# Substitutions in a minibinder against a putative pterin-4-alpha-carbinolamine dehydratase

A tryptophan marked the binding site, on a strand beside a largely hydrophobic helical surface. It belonged to the target, the putative pterin-4-alpha-carbinolamine dehydratase of *Litorimonas taeanensis*. Nothing was assayed: all structures and effects on binding were model predictions.

Target sequence: METLNPKDVAQDLDGWTGGDDFITKVFRFDDFAQAFGWMTQIAIIADKMDHHPEWFNVYNRVDVTLTTHDAGGVTEKDVTLAKAMEKAAT

Starting binder, 67 residues: MEEEVEEEEVRFDSLLAALAAAFEFRRRLRDDDDDDYYIAFRIIPRRDGGGRLGLVARFYRLRRRRR

Here is the predicted structure of the unmutated complex.
Amino acid sequence: METLNPKDVAQDLDGWTGGDDFITKVFRFDDFAQAFGWMTQIAIIADKMDHHPEWFNVYNRVDVTLTTHDAGGVTEKDVTLAKAMEKAAT
Amino acid sequence: MEEEVEEEEVRFDSLLAALAAAFEFRRRLRDDDDDDYYIAFRIIPRRDGGGRLGLVARFYRLRRRRR
């Protein structure tokens, strides 16, 4: 499974930061309803892909970390999910 | 800073199932508690003893900082 450079990946995404073996972004919404609605949309996509984020939610904020555990780093699955997250947050 | 954390750790096979549980956790606390707490949750992919990747959810009640 091919791994990608997290910093290069993050440069091509809006507001993402590349760590050692992950990419991360903090999403903020107007309130919990908007955040949860967004998370629900993403959960359906993630479940279909069988690829899931690590995330933390408090009220209107969702802290997301994406990595592919089987690969030990960032893969195209993480990029696909990040793009879906961005599109749903627009 | 948070003064209190209440954790409950549950394993799920899907992210949507984990979110449904998180919503129910939040709904329960809103029915039983006041506005001094933030409701939070974390969901993490984690392998079990058999190597199967699943999801672990941890649910929190975070008290707002008070002095």

The binder's first helix laid L15, L16, L19 and F23 along the target's helical surface. Its second strand paired with the target's strand through backbone hydrogen bonds, from F41 to target N57 and from I43 to target W55. Each design was made from the running best, initially this starting binder, and compared with it.

## Design 1: S14→D

S14→D appeared neutral for predicted binding. The binder's loop serine had only grazed target D47. Aspartate made fuller contact but brought like charges together, effects that may have cancelled.

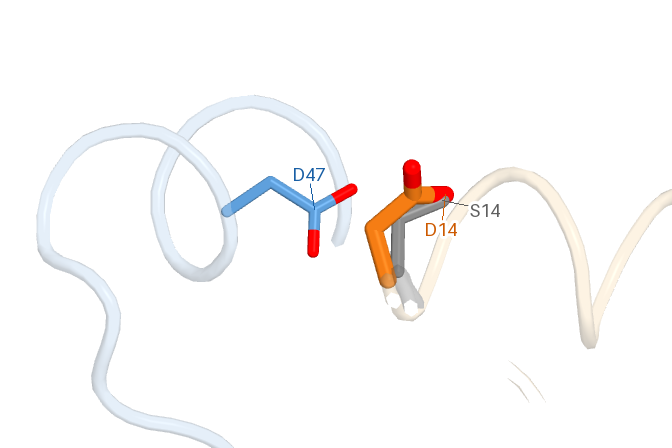
S14→D beside target D47, with the old side chain gray, the new one orange and target residues blue. Throughout, dashed lines are the polar contacts of just the one model drawn; the text follows the consensus of the predictions, so the two can differ.

## Design 2: F23→M

The F23→M variant's modelled engagement likely remained steady. Methionine lay against target F32 and F36 as phenylalanine had, suggesting that this helix position did not need an aromatic ring.

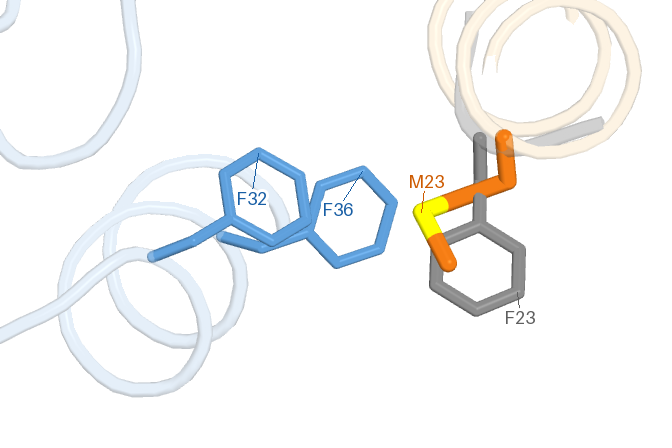
F23→M with target F32 and F36.

## Design 3: L16→Y and I43→L

With L16→Y and I43→L, interaction was predicted to be disfavoured. Helix residue 16 moved from target A43 and I44 to T40. Strand residue 43 kept its backbone bond to target W55 but stopped packing against it. Binder F41 gained contact with W55, while binder I44 lost target E54. A poorer hydrophobic fit was plausible, though neither substitution could be blamed alone.

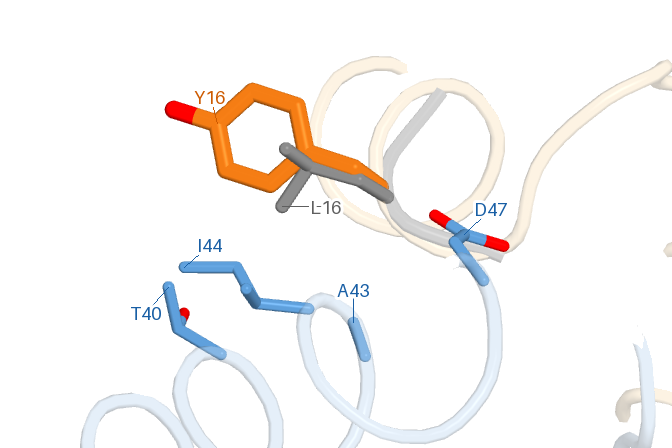
L16→Y with target T40, A43, I44 and D47.

## Design 4: L16→T

In the calculation, L16→T appeared neutral. Threonine preserved the contacts with target A43 and I44 and added a hydrogen bond to D47, while binder Y38 reached target Y59. The new bond may only have repaid the cost of displacing water.

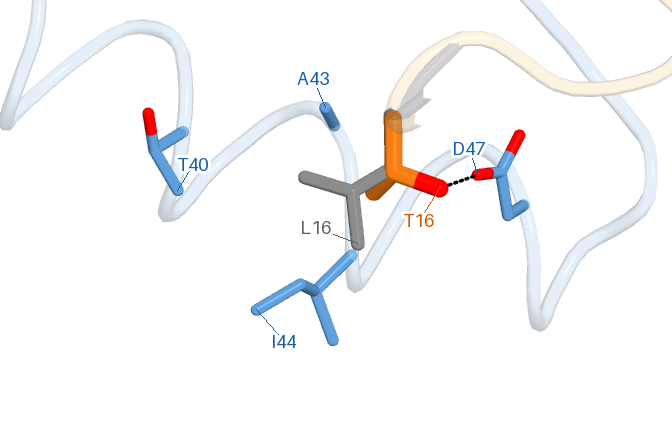
L16→T with target T40, A43, I44 and D47.

## Design 5: S14→N

The S14→N variant's engagement was expected to hold steady. Asparagine rested against target D47 without aspartate's charge, so closer contact from this loop seemed to offer little even without repulsion.

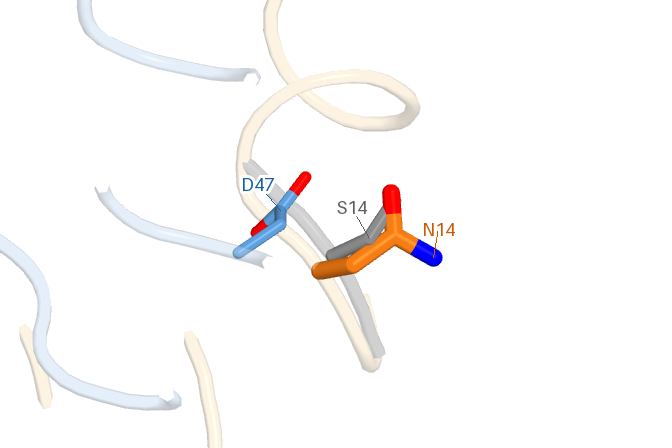
S14→N beside target D47.

## Design 6: A40→K and F41→Y

Under A40→K and F41→Y, computed interaction was disfavoured. On the second strand, lysine retained alanine's contacts with target F56 and V58, and tyrosine kept M39 and N57 while adding a hydrogen bond to N57. Binder Y60, however, lost target F56. The long lysine may have crowded it, but the substitutions were not tested separately.

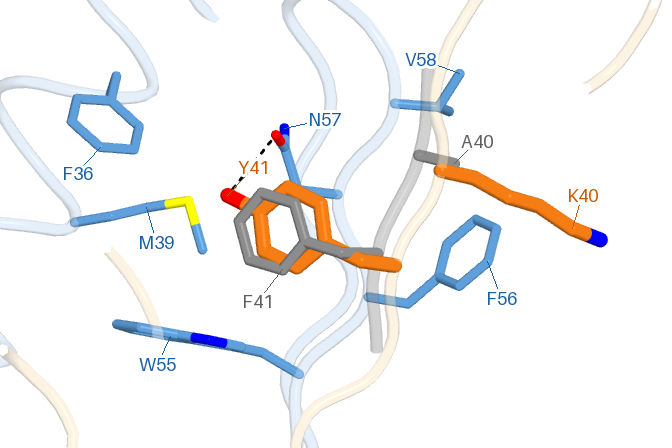
A40→K and F41→Y with target F36, M39, W55, F56, N57 and V58.

## Design 7: L19→Y

L19→Y appeared to compromise predicted binding severely. The helix leucine had nestled among target F36, M39 and W55, whereas the tyrosine variant could not be placed reliably. That hydrophobic cluster probably had no room for a larger ring with a polar tip.

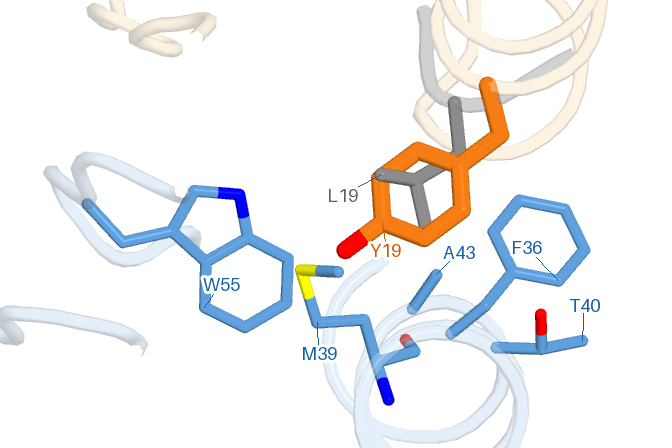
L19→Y with target F36, M39, T40, A43 and W55.

## Design 8: L19→W and R42→N

With L19→W and R42→N, modelled engagement likely faded sharply. No dependable binding geometry emerged. Tryptophan may have overfilled the leucine's space, although replacing strand residue R42, which had leaned on target F56, could also have contributed.

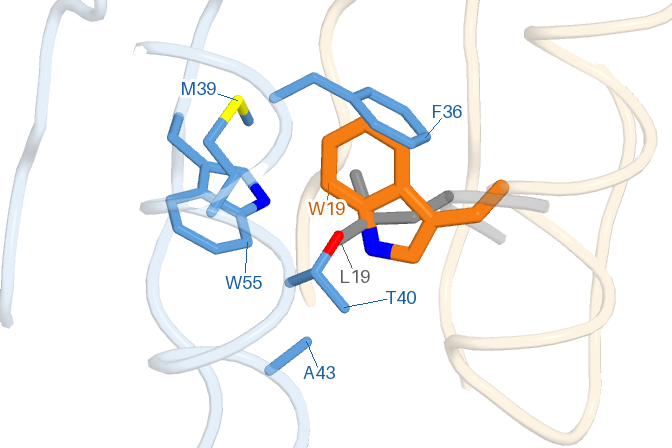
L19→W with target F36, M39, T40, A43 and W55.

## Design 9: F41→D

Under F41→D, interaction was predicted to be unaffected. Aspartate gave up the ring's packing against target M39 and N57 but kept the backbone bond to N57, which also gained a hydrogen bond from binder R26. Strand pairing may have mattered more here than the side chain.

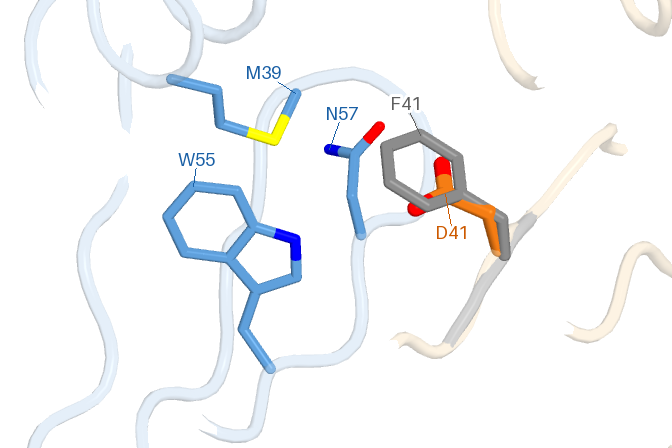
F41→D with target M39, W55 and N57.

## Design 10: L19→S and L55→R

According to the model, L19→S with L55→R appeared to weaken binding greatly. The binder's placement became uncertain. Serine may have left the hydrophobic cluster unfilled, while arginine put a charge where the third strand had met target H52. Their effects could not be separated.

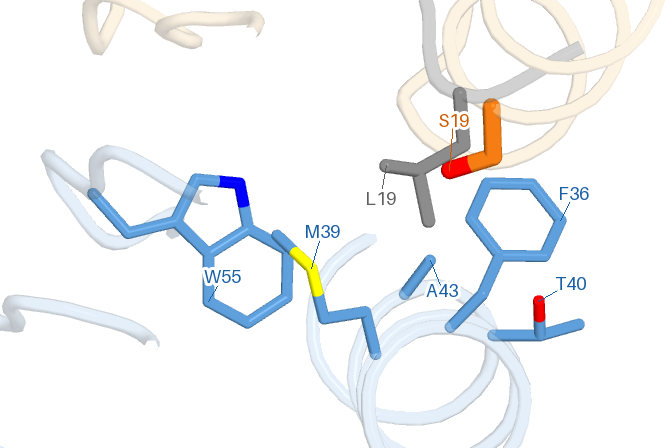
L19→S with target F36, M39, T40, A43 and W55.

## Design 11: L19→F and A40→L

With L19→F and A40→L, engagement was expected to fall steeply. Again there was no trustworthy complex to inspect. Both substitutions added nonpolar bulk, one facing target F36, M39 and W55 and the other F56 and V58, suggesting that hydrophobicity could not replace fit.

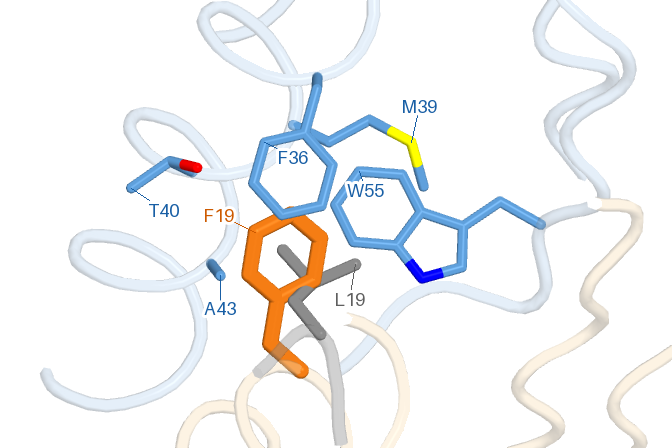
L19→F with target F36, M39, T40, A43 and W55.

## Design 12: P45→I and R47→H

Under P45→I and R47→H, computed interaction was essentially unchanged. Late in the second strand, isoleucine lost proline's contacts with target H52 and P53 but made a backbone hydrogen bond to E54. Histidine gave up arginine's salt bridge to target D70. Binder L53 reached D70 instead, and binder I44 left target E54. Gains and losses may have balanced.

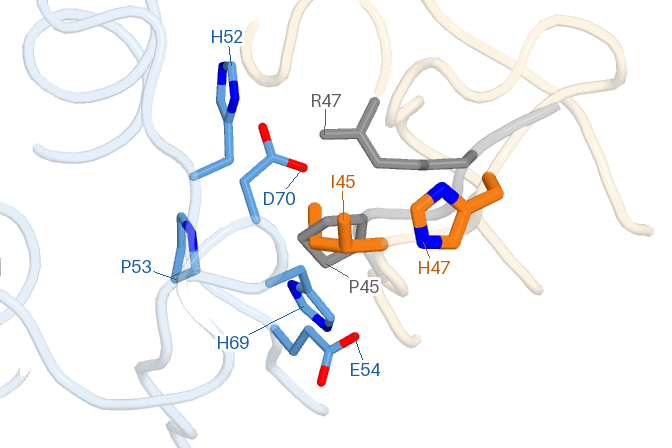
P45→I and R47→H with target H52, P53, E54, H69 and D70.

## Design 13: R42→F

R42→F appeared neutral in the prediction. Phenylalanine kept target F56 and added E54, and binder F41 reached target F36. Binder Y60 lost its contact with F56, perhaps offsetting those gains.

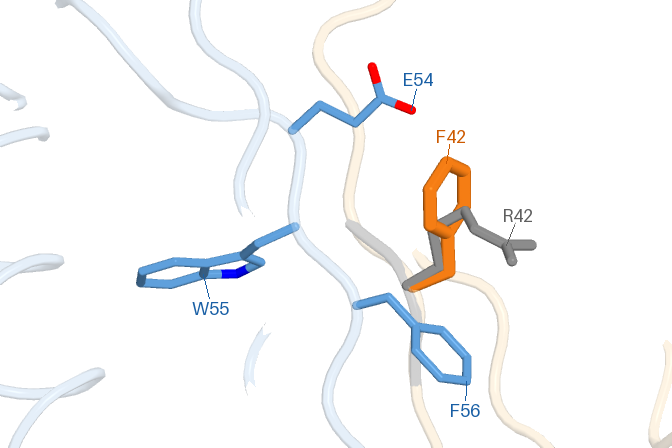
R42→F with target E54, W55 and F56.

## Design 14: F23→W

The F23→W variant's computed engagement likely stayed level. The larger ring still covered target F32 and F36, and binder Y38 picked up target Y59. This patch seemed to accept hydrophobic side chains of several shapes. The starting binder was still the running best.

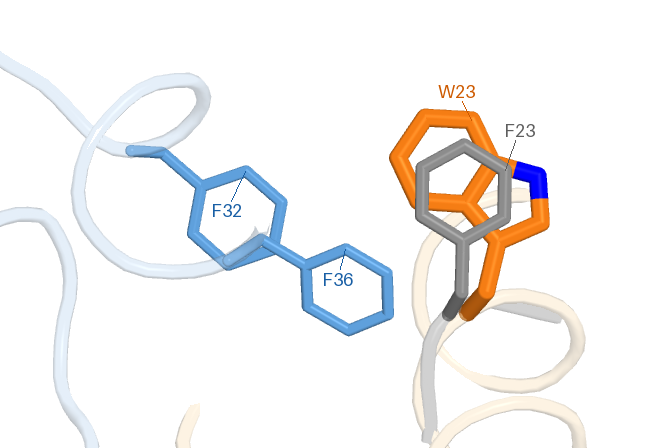
F23→W with target F32 and F36.

## Design 15: L55→F

Under L55→F, interaction was predicted to be favoured, and this design became the running best. The third-strand residue still met target H52, now with a ring that may have suited the flat imidazole better. Binder F41 gained target F36, while binder L15 lost target P53, and both L15 and L16 lost their backbone bonds to target D47. The contacts alone did not settle the cause.

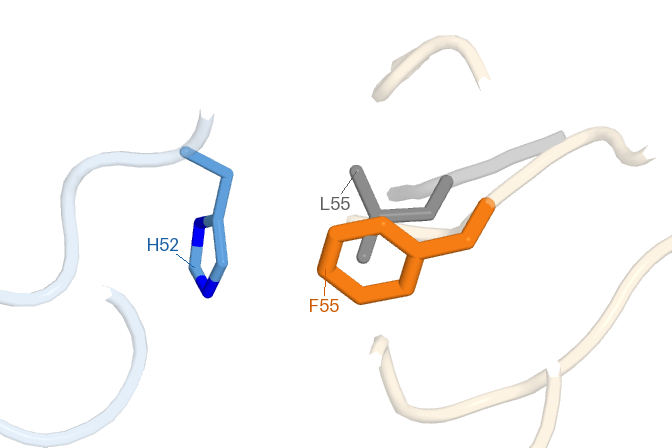
Binder L55→F beside target H52.

## Design 16: A40→G

Added to L55→F, A40→G appeared neutral for modelled binding and was not kept. Alanine had sat against target F56 and V58, whereas glycine merely brushed N57 and V58. Binder I43 also stopped packing against target W55. The methyl group apparently contributed little.

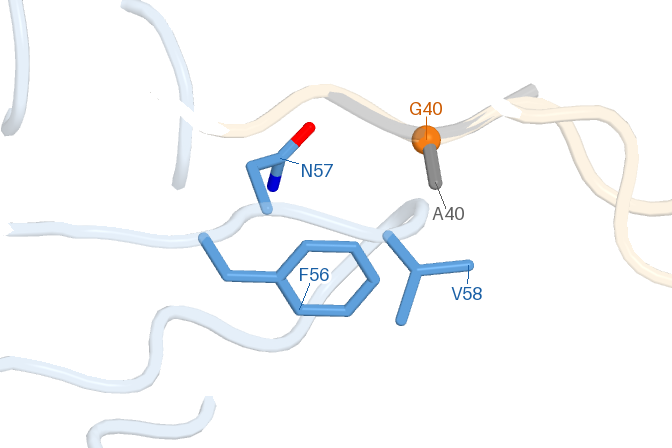
A40→G with target F56, N57 and V58.

## Design 17: Y60→F

The Y60→F variant's engagement was predicted to remain steady, so tyrosine stayed. Either ring reached target F56 from the third strand, suggesting that the hydroxyl was dispensable.

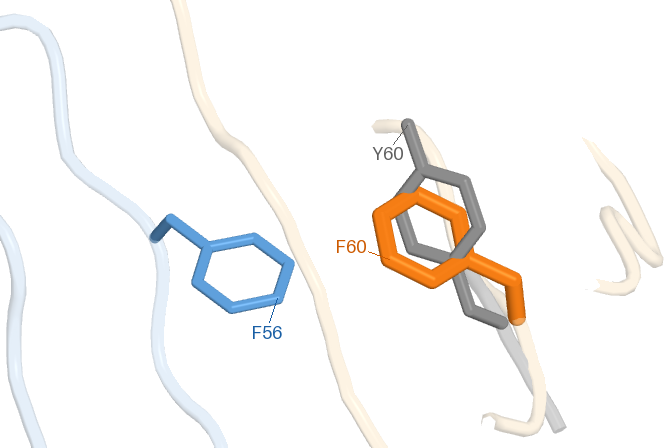
Y60→F beside target F56.

## Design 18: L16→F and L19→S

Under L16→F and L19→S, modelled interaction was strongly disfavoured. Phenylalanine traded target A43 and I44 for T40, as tyrosine had. Serine lost target M39 and only skimmed F36 and W55. Binder F41 also lost target F36, and a new salt bridge from binder R42 to target E54 did not rescue the design. Lost hydrophobic packing was the likely cause, with neither substitution isolated.

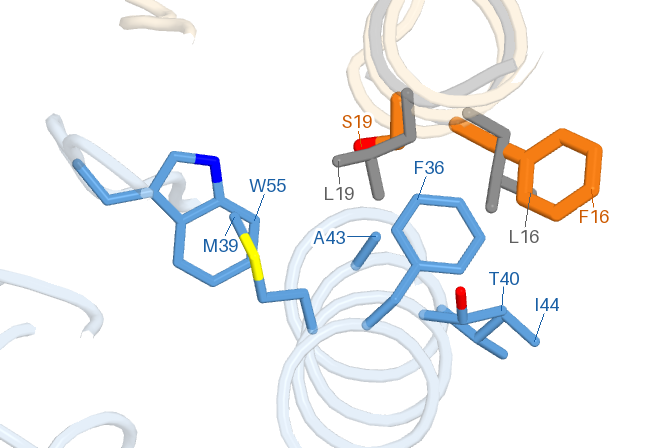
L16→F and L19→S with target F36, M39, T40, A43, I44 and W55.

## Design 19: L15→M and Y60→M

L15→M with Y60→M appeared to boost predicted binding, and both were carried forward. In the helix, M15 kept target A43, H52 and W55 and regained P53. On the third strand, M60 maintained contact with target F56. Binder L19 and I43 both ceased packing against target W55. Flexible methionines may have followed the surface more closely, but the gain could be assigned only to the pair.

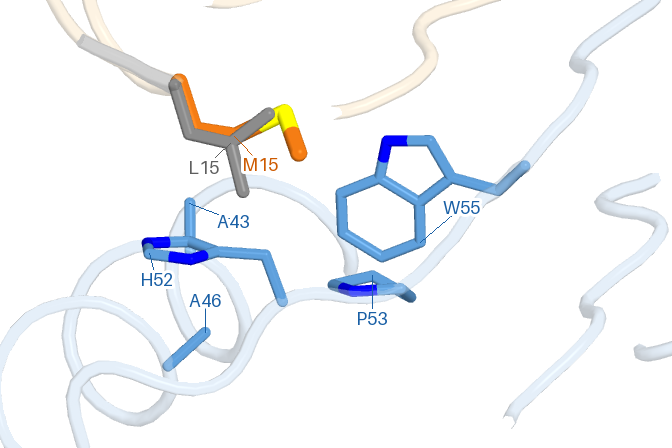
L15→M with target A43, A46, H52, P53 and W55.

## Final design: L15→M, L55→F and Y60→M

The overall best combined L15→M, L55→F and Y60→M. It was predicted to bind far better than the starting binder, with a confidently modelled interface.

Final sequence: MEEEVEEEEVRFDSMLAALAAAFEFRRRLRDDDDDDYYIAFRIIPRRDGGGRLGFVARFMRLRRRRR

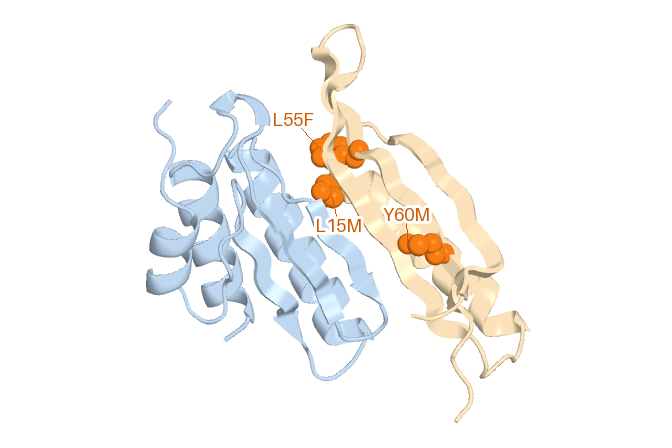
The final complex, with the target pale blue, the binder pale orange and the side chains changed from the start as orange spheres.

## What the predictions favoured

The predictions favoured a closely fitted hydrophobic helix face, above all leucine at binder position 19, against target F36 and M39. Every design replacing it with an aromatic residue or serine fared far worse, although only tyrosine was tested alone. Position 16 accepted leucine or threonine against target A43 and I44, and position 23 accepted phenylalanine, methionine or tryptophan against target F32 and F36.

Around target H52, the preferred binder residues were phenylalanine at 55 and methionine at 15, the latter introduced with methionine at 60 against target F56. Backbone pairing from binder positions 41 and 43 to target N57 and W55 persisted in the final design, while extra polar contacts brought no evident benefit.

Besides replacing L19, the changes to avoid were the tested pairs that put an aromatic ring at binder position 16, and A40→K combined with F41→Y. Overall, the predictions favoured keeping the strand paired and matching the nonpolar side chains around it to the space available.